Engineer: The starting design is a 94-residue minibinder: SKKIKEIKDYIKKAKKLIESNGDPKEYIDYLMKAIEVFLEYLEDDDSPHAKEIKKFLRFLLKQLKKLKKEDDKERKKIISLIIIYAIDEAIELL
Its target is a bacteriocin immunity protein from Companilactobacillus: MDNSKQKLLLSLLVEFEKSFSKQINESVINQKIEQLVTDSVQELSNKQYRGSLFDKRVNELIKSVNHAKNDEHLIFNDYSRRLWEQISQISQRTTSFETAYSLIDILNSKNASLRL

Predicted starting complex, target first:
Amino acid sequence: MDNSKQKLLLSLLVEFEKSFSKQINESVINQKIEQLVTDSVQELSNKQYRGSLFDKRVNELIKSVNHAKNDEHLIFNDYSRRLWEQISQISQRTTSFETAYSLIDILNSKNASLRL
Amino acid sequence: SKKIKEIKDYIKKAKKLIESNGDPKEYIDYLMKAIEVFLEYLEDDDSPHAKEIKKFLRFLLKQLKKLKKEDDKERKKIISLIIIYAIDEAIELL
Repeated sequence: MDNSKQKLLLSLLVEFEKSFSKQINESVINQKIEQLVTDSVQELSNKQYRGSLFDKRVNELIKSVNHAKNDEHLIFNDYSRRLWEQISQISQRTTSFETAYSLIDILNSKNASLRL
Repeated sequence: SKKIKEIKDYIKKAKKLIESNGDPKEYIDYLMKAIEVFLEYLEDDDSPHAKEIKKFLRFLLKQLKKLKKEDDKERKKIISLIIIYAIDEAIELL
């Protein structure tokens, strides 16, 4: 993974963490995943995580969150859900103009929402 | 080609400024210049593929013009990284 793609993924994960943490922690699974995401962002921000080591750690995080989403009733707010979908697509190397359109739309919708 | 190299050089300048927490007005300007050169490169290509890329590049340019007027430096950085990623992908699709 090149340096700019890694920086993008990390920035999106930080944005996801912020949005996901704003949800009220009503369930054990939501609290567990919140802590996992916070810990993972801290680890991935370390300069030691580059190239294949970064990729492996992100893939482990994606697997854990997707498992919780699919099998353990993890709840996303809409902003977090949309971000997570794009993070997963970028990590899987399946990117297109749709990914960029979607990310810009997602980030623009948060800005409009927050002004209210 | 000369124009592709010019596009890549503007992208590299923007990346360096982002990495050094440089002025968002400057790296957004570099990205706008990269897109303008890209549109010039494709000016005479009327294939459906090139038309799709040009439409996308015009969308990105509009977003950068709006972004330049905003005050949120963190938002400027993340959207600029998305646009860098998108331009790099568009070059590979040529």
How does the binder sit?

Analyst: The structures are models, so every effect on binding is predicted rather than measured. Binder helix 3 lays Ile53, Phe56, Phe59 and Gln63 along the target helix carrying Phe97, Tyr101, Ile104 and Asn108. Binder helix 4, through Ile78, Leu81, Ile82 and Tyr85, spans that helix and the target's N-terminal helix around Leu8. From binder helix 1, Lys15 and Glu19 reach target Asn3, Ser4 and Lys7.

Engineer: Is it correct to say that the Glu89Tyr variant is predicted to outperform the starting design?

Analyst: Correct; it is predicted to bind better and becomes the incumbent. On binder helix 4, glutamate only grazes target Thr95, whereas tyrosine rests against Thr95, Ser96 and Phe97. A broad ring probably covers this junction of loop and helix better than a flexible, charged chain.

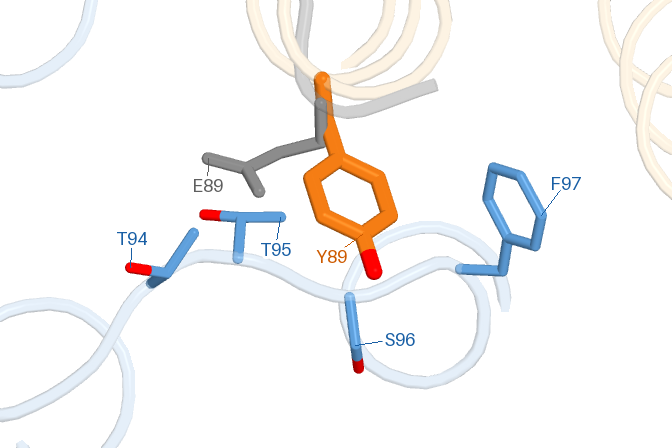
Glu89Tyr, with the old side chain gray, the new one orange, and target Thr94, Thr95, Ser96 and Phe97 blue. The close-ups each come from a single predicted structure, whose polar contacts are dashed; only those that persist from model to model count as bonds in the text.

Engineer: Rate Phe59Met: helps, hurts, or neutral?

Analyst: It hurts badly in the prediction. Both side chains reach from binder helix 3 to target Tyr101 and Ile104, so the contacts alone don't explain the loss. A rigid ring may fit there better than flexible methionine. Phenylalanine stays.

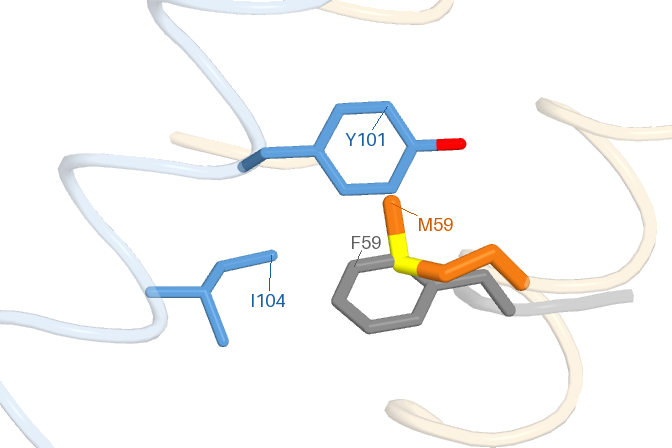
Phe59Met beside target Tyr101 and Ile104.

Engineer: Identify the impact of Lys15Phe on binding strength.

Analyst: Predicted strength increases, making this the incumbent. Lysine on binder helix 1 hydrogen-bonds to target Ser4, while phenylalanine lies across Asn3, Ser4 and Lys7. Binder Glu19 loses its hold on target Asn3 and Lys7, but the ring's wider coverage seems to outweigh that.

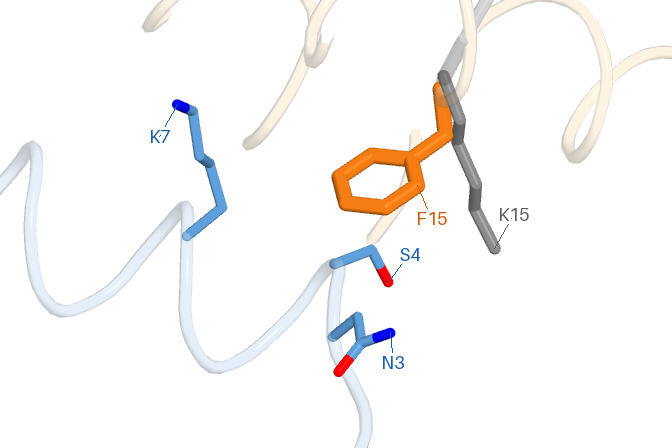
Lys15Phe beside target Asn3, Ser4 and Lys7.

Engineer: Does the Ile78Tyr variant enhance binding?

Analyst: No, it sharply reduces modelled binding and is dropped. Isoleucine on binder helix 4 sits against target Leu107; tyrosine meets Ser11 and Glu15 instead. The larger side chain may be unable to fit beside the leucine, sacrificing a hydrophobic contact.

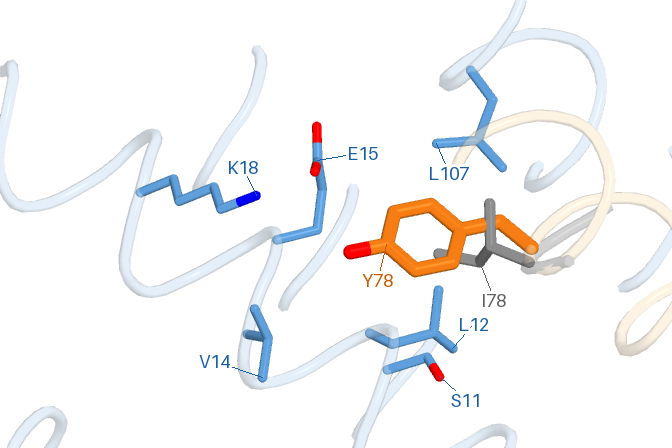
Ile78Tyr with target Ser11, Leu12, Glu15 and Leu107.

Engineer: Is it correct that Phe59Tyr, Ile78Leu, Ile82Thr and Tyr85Val together outperform the incumbent?

Analyst: Correct; predicted binding improves, and all four carry forward. Binder Tyr59 keeps a ring against target Tyr101 and Ile104. On binder helix 4, Leu78 retains target Leu107 and adds Ser11, Leu12 and Glu15. Binder Thr82 keeps target Leu103 and Ile104, trading Leu107 for Ala100. The smaller binder Val85 touches target Ser4, Leu8 and Thr95, giving up Ile90, Thr99 and a hydrogen bond to Thr95. Binder Asp88 also gains a hydrogen bond to target Ser4. No single swap can take the credit.

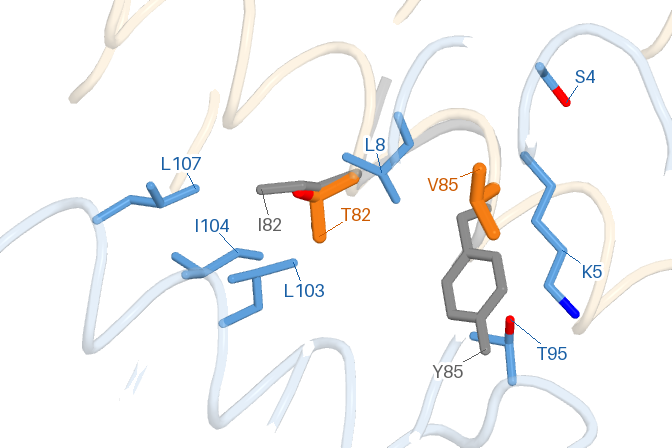
Tyr85Val and Ile82Thr with target Ser4, Leu8, Thr95, Leu103, Ile104 and Leu107.

Engineer: Does Ile83Trp help, hurt, or make no difference?

Analyst: It hurts computed binding greatly, so isoleucine stays. That residue on binder helix 4 only brushes target Ile104, while tryptophan presses on Ala100 and Ile104. However, binder Phe56 loses target Ala100, and binder Gln63 loses target Ile104 and Asn108. The bulky ring plausibly crowds binder helix 3 away.

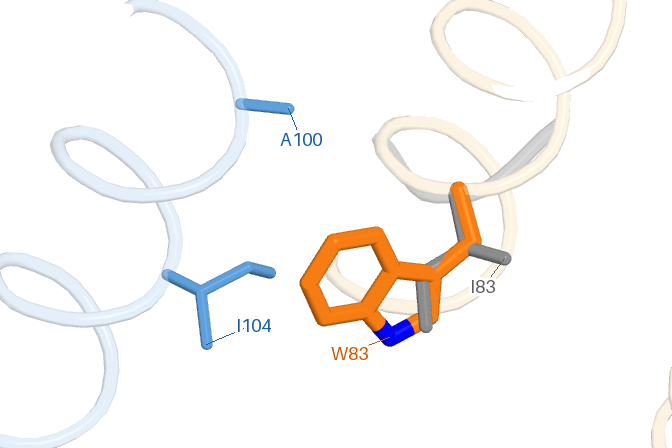
Ile83Trp beside target Ala100 and Ile104.

Engineer: What is the impact of Asp88Asn on binding strength?

Analyst: Predicted strength is essentially unaffected, and the incumbent stands. Aspartate on binder helix 4 hydrogen-bonds to target Ser4, which neutral asparagine hardly reaches. That bond appears to contribute little.

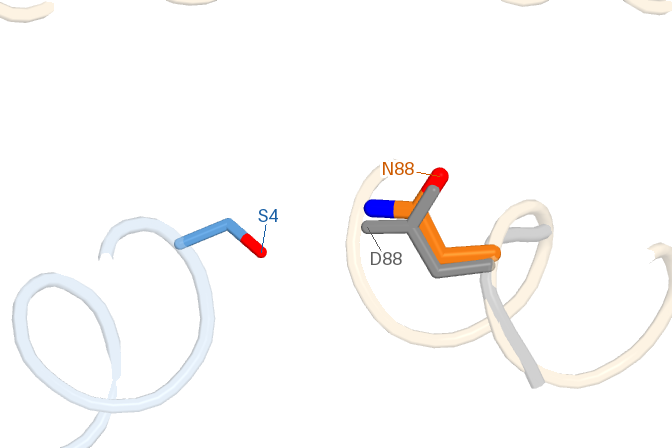
Asp88Asn beside target Ser4.

Engineer: Does the Lys55Arg variant enhance binding?

Analyst: No, modelled binding is about the same, so lysine stays. It skims target Tyr101 from binder helix 3, and arginine finds no lasting partner. Exchanging positive side chains at the rim probably changes little.

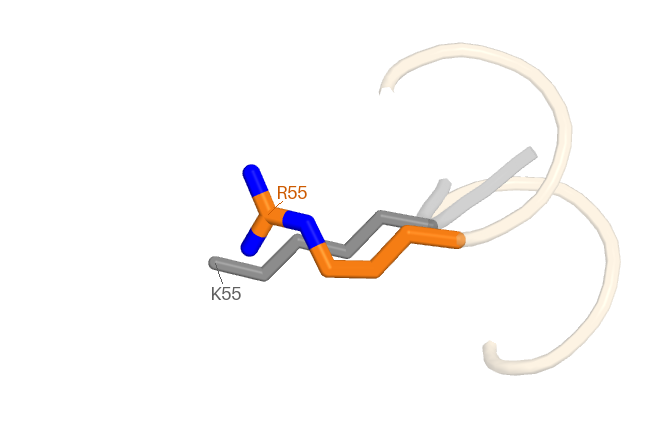
Lys55Arg, with no target residue near enough to draw.

Engineer: Is it correct that combining Glu52Ala, Tyr59Ile, Asp72Asn and Thr82Asn beats the incumbent?

Analyst: Incorrect; it is predicted to do far worse and is discarded. In the incumbent, Glu52 and Tyr59 on helix 3 cover target Phe97, Tyr101 and Ile104. Binder loop residue Asp72 forms a salt bridge with target Lys110, and binder Thr82 sits among nonpolar side chains. Losing a ring or a charge, or burying an amide, could each be costly, but the variant cannot be placed reliably, so its contacts are unknown.

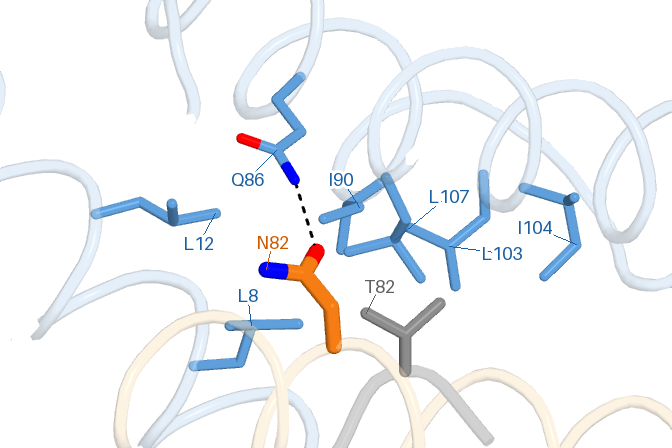
Thr82Asn with target Leu8, Leu12, Leu103, Ile104 and Leu107.

Engineer: Rate Arg75Lys: helps, hurts, or neutral?

Analyst: Neutral in the prediction, so arginine remains. From binder helix 4, it hydrogen-bonds to the target backbone at Leu107; lysine bonds to the backbone at Asn108 and leans on that residue. Either long, positive donor seems to suit this helix end.

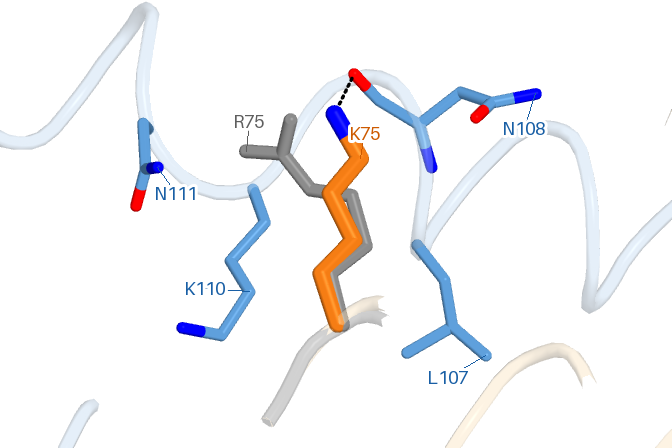
Arg75Lys with target Leu107, Asn108, Lys110 and Asn111.

Engineer: Identify the joint impact of Phe56Glu, Gln63Trp, Leu81Tyr and Ile84Val.

Analyst: Computed binding strength decreases, and none is kept. On binder helix 3, Glu56 keeps target Phe97 and Tyr101, hydrogen-bonding to the latter, but loses Ala100. Binder Trp63 still meets target Ile104 and Asn108, without glutamine's hydrogen bond. On binder helix 4, Tyr81 trades target Leu8 for Ser11, while position 84 stays marginal. A charge on a nonpolar patch may be unfavorable, but the effects are entangled.

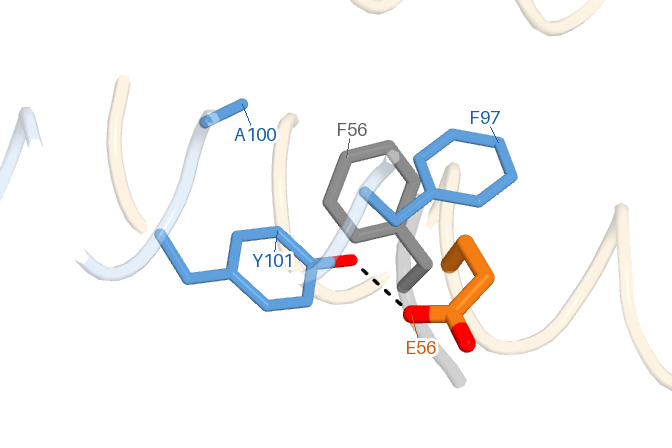
Phe56Glu beside target Phe97, Ala100 and Tyr101.

Engineer: Does Leu81Tyr alone enhance binding?

Analyst: No, it reduces predicted binding, so leucine stays. Tyrosine keeps target Lys7 and Leu8 and adds Ser11, and binder Glu19 gains a salt bridge to target Lys7. Yet binder Thr82 loses target Ala100. The extra bulk may disturb how helix 4 sits, despite the added contacts.

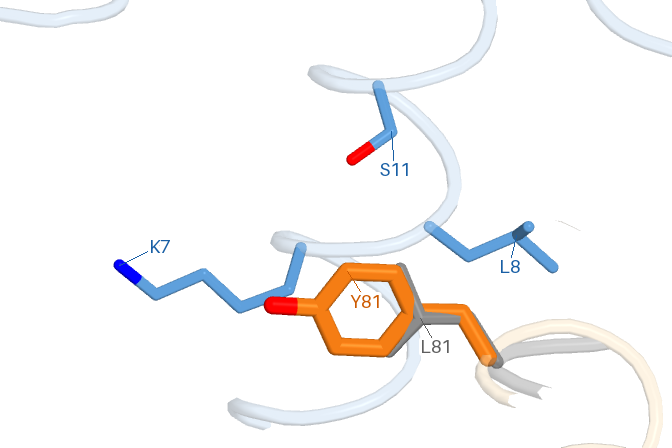
Leu81Tyr beside target Lys7, Leu8 and Ser11.

Engineer: Is it correct that the variant with Ile53Trp, Arg75Thr, Ile79Trp and Leu81Glu outperforms the incumbent?

Analyst: Incorrect; it is predicted to fall far short and is set aside. The incumbent's Ile53 touches target Phe97, its Arg75 and Ile79 engage target Leu107, and its Leu81 meets target Lys7 and Leu8. No trustworthy arrangement emerges for the variant, so crowding by tryptophans or a misplaced charge is only a guess.

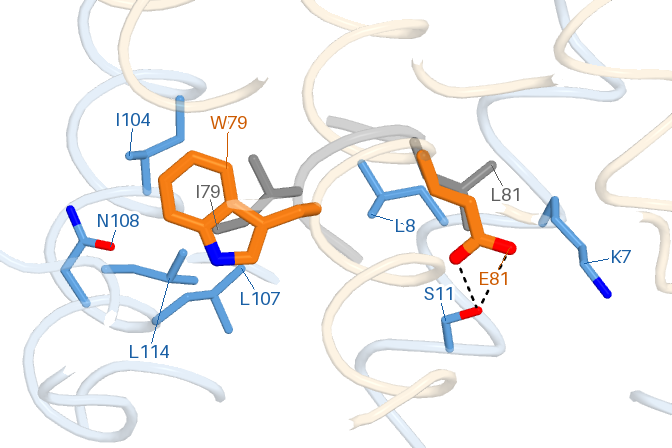
Ile79Trp and Leu81Glu with target Lys7, Leu8, Ile104 and Leu107.

Engineer: Rate Ile53Met, Tyr59Ala, Leu81Ile and Asp88Gln as a set.

Analyst: They hurt modelled binding severely, and the incumbent holds. Binder Met53 slips off target Phe97, and binder Ala59 keeps target Tyr101 but loses Ile104. Binder Ile81 and Gln88 preserve their predecessors' contacts. Thinner packing along helix 3 is a plausible cause, though no swap is isolated.

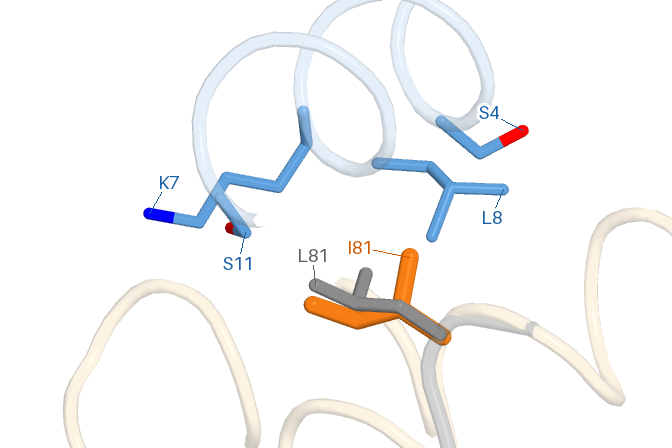
Leu81Ile with target Ser4, Lys7, Leu8 and Ser11.

Engineer: What does Ala90Gly do to binding strength?

Analyst: Expected strength hardly changes, and alanine stays. Its methyl group on binder helix 4 rests on target Phe97, which glycine scarcely reaches. Other binder residues surround that ring, perhaps making the methyl dispensable.

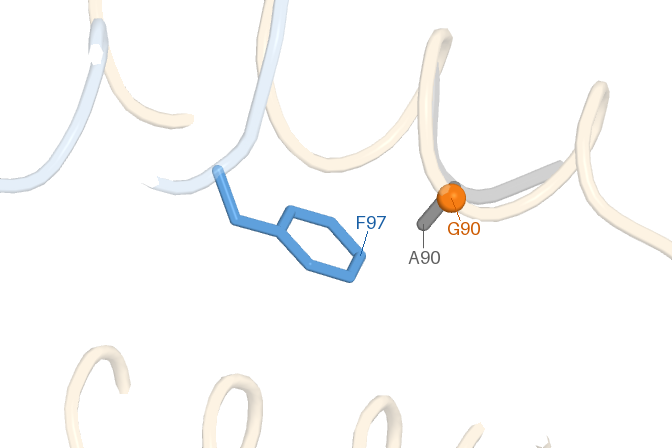
Ala90Gly beside target Phe97.

Engineer: Does the Tyr89His variant enhance binding?

Analyst: No, predicted binding is about level, so tyrosine remains. Histidine loses target Thr94 but still covers Thr95, Ser96 and Phe97, adding a hydrogen bond to the Thr95 backbone. Either ring apparently serves here.

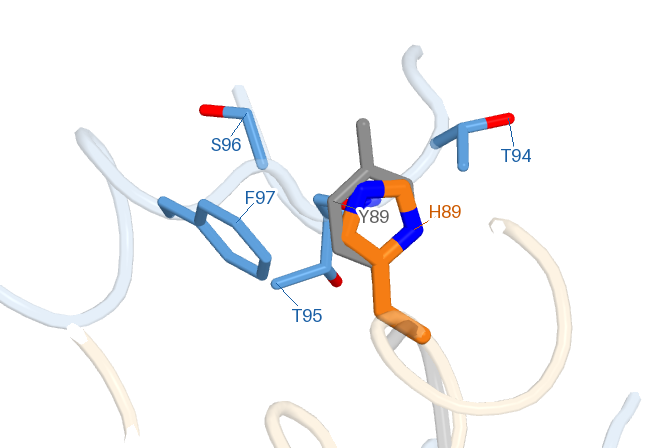
Tyr89His with target Thr94, Thr95, Ser96 and Phe97.

Engineer: Is it correct to say that Lys16Asn outperforms the incumbent?

Analyst: Incorrect; computed performance is on par, and the swap is not kept. Neither residue, on binder helix 1, makes lasting contact with the target. Binder Asp88 loses its hydrogen bond to target Ser4, again suggesting that bond matters little.

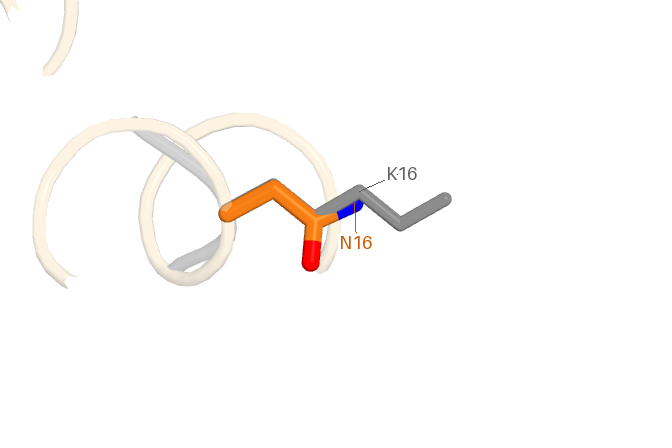
Lys16Asn, with no target residue near enough to draw.

Engineer: Rate Phe15His: helps, hurts, or neutral?

Analyst: It hurts predicted binding, so phenylalanine stays. That ring lies against target Asn3, Ser4 and Lys7, which histidine merely brushes. This patch seems to prefer a larger, less polar face.

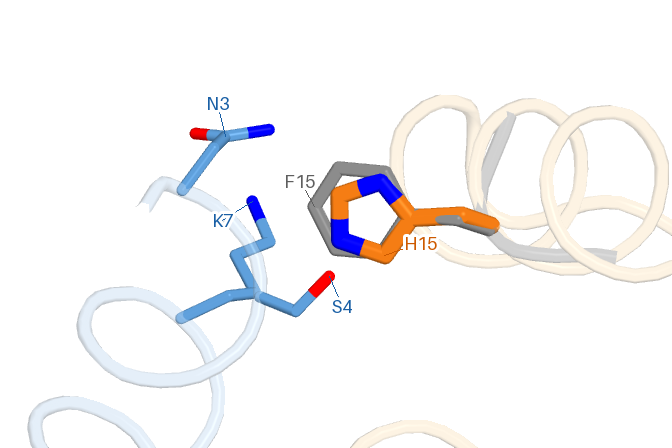
Phe15His beside target Asn3, Ser4 and Lys7.

Engineer: Identify the impact of Leu93Ile on binding strength.

Analyst: Modelled strength is much the same, and leucine is retained. Both isomers reach target Phe97 from the end of binder helix 4, so the exact branching seems unimportant.

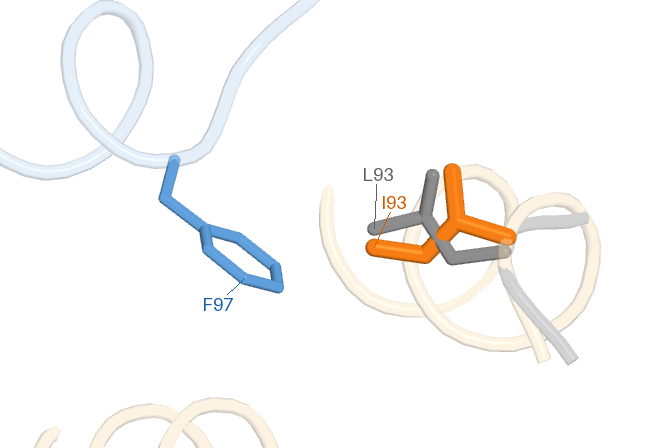
Leu93Ile beside target Phe97.

Engineer: Which design comes out best overall?

Analyst: The one carrying Lys15Phe, Phe59Tyr, Ile78Leu, Ile82Thr, Tyr85Val and Glu89Tyr. It is predicted to bind far better than the start, with a confidently modelled interface. Its sequence is: SKKIKEIKDYIKKAFKLIESNGDPKEYIDYLMKAIEVFLEYLEDDDSPHAKEIKKFLRYLLKQLKKLKKEDDKERKKLISLTIIVAIDYAIELL

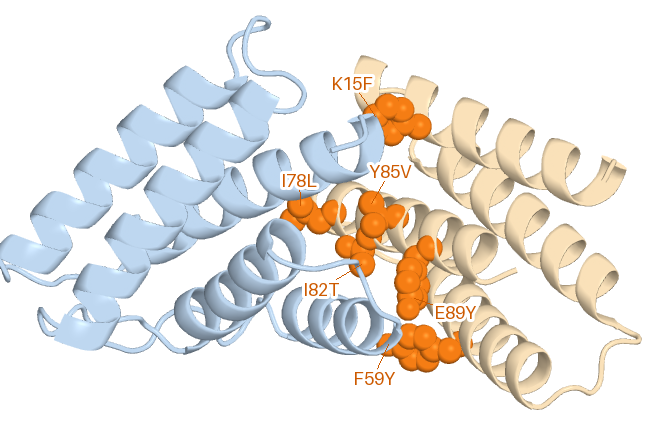
The final complex, with the target pale blue, the binder pale orange, and side chains that differ from the start as orange spheres.

Engineer: What does this target want from a binder?

Analyst: The predictions favor rings at three binder positions: phenylalanine at 15 against target Asn3, Ser4 and Lys7; phenylalanine or tyrosine at 59 against target Tyr101 and Ile104; and tyrosine or histidine at 89 against target Thr95 to Phe97. Binder Ile53, Phe56 and Gln63 also line the interface, though they are only swapped in groups.

Along the middle of binder helix 4, the predictions favor modest side chains: leucine or isoleucine at 78, reaching target Leu107, and leucine at 81, on target Lys7 and Leu8. Binder Thr82 and Val85 fit that pattern, with support only as part of a set. Binder positions 16, 55, 75, 88, 90 and 93 tolerate mild swaps without gain.

They disfavor removing the ring at binder position 59, histidine at 15, and bulky aromatics at 78, 81 or 83, where new contacts come at the expense of existing ones.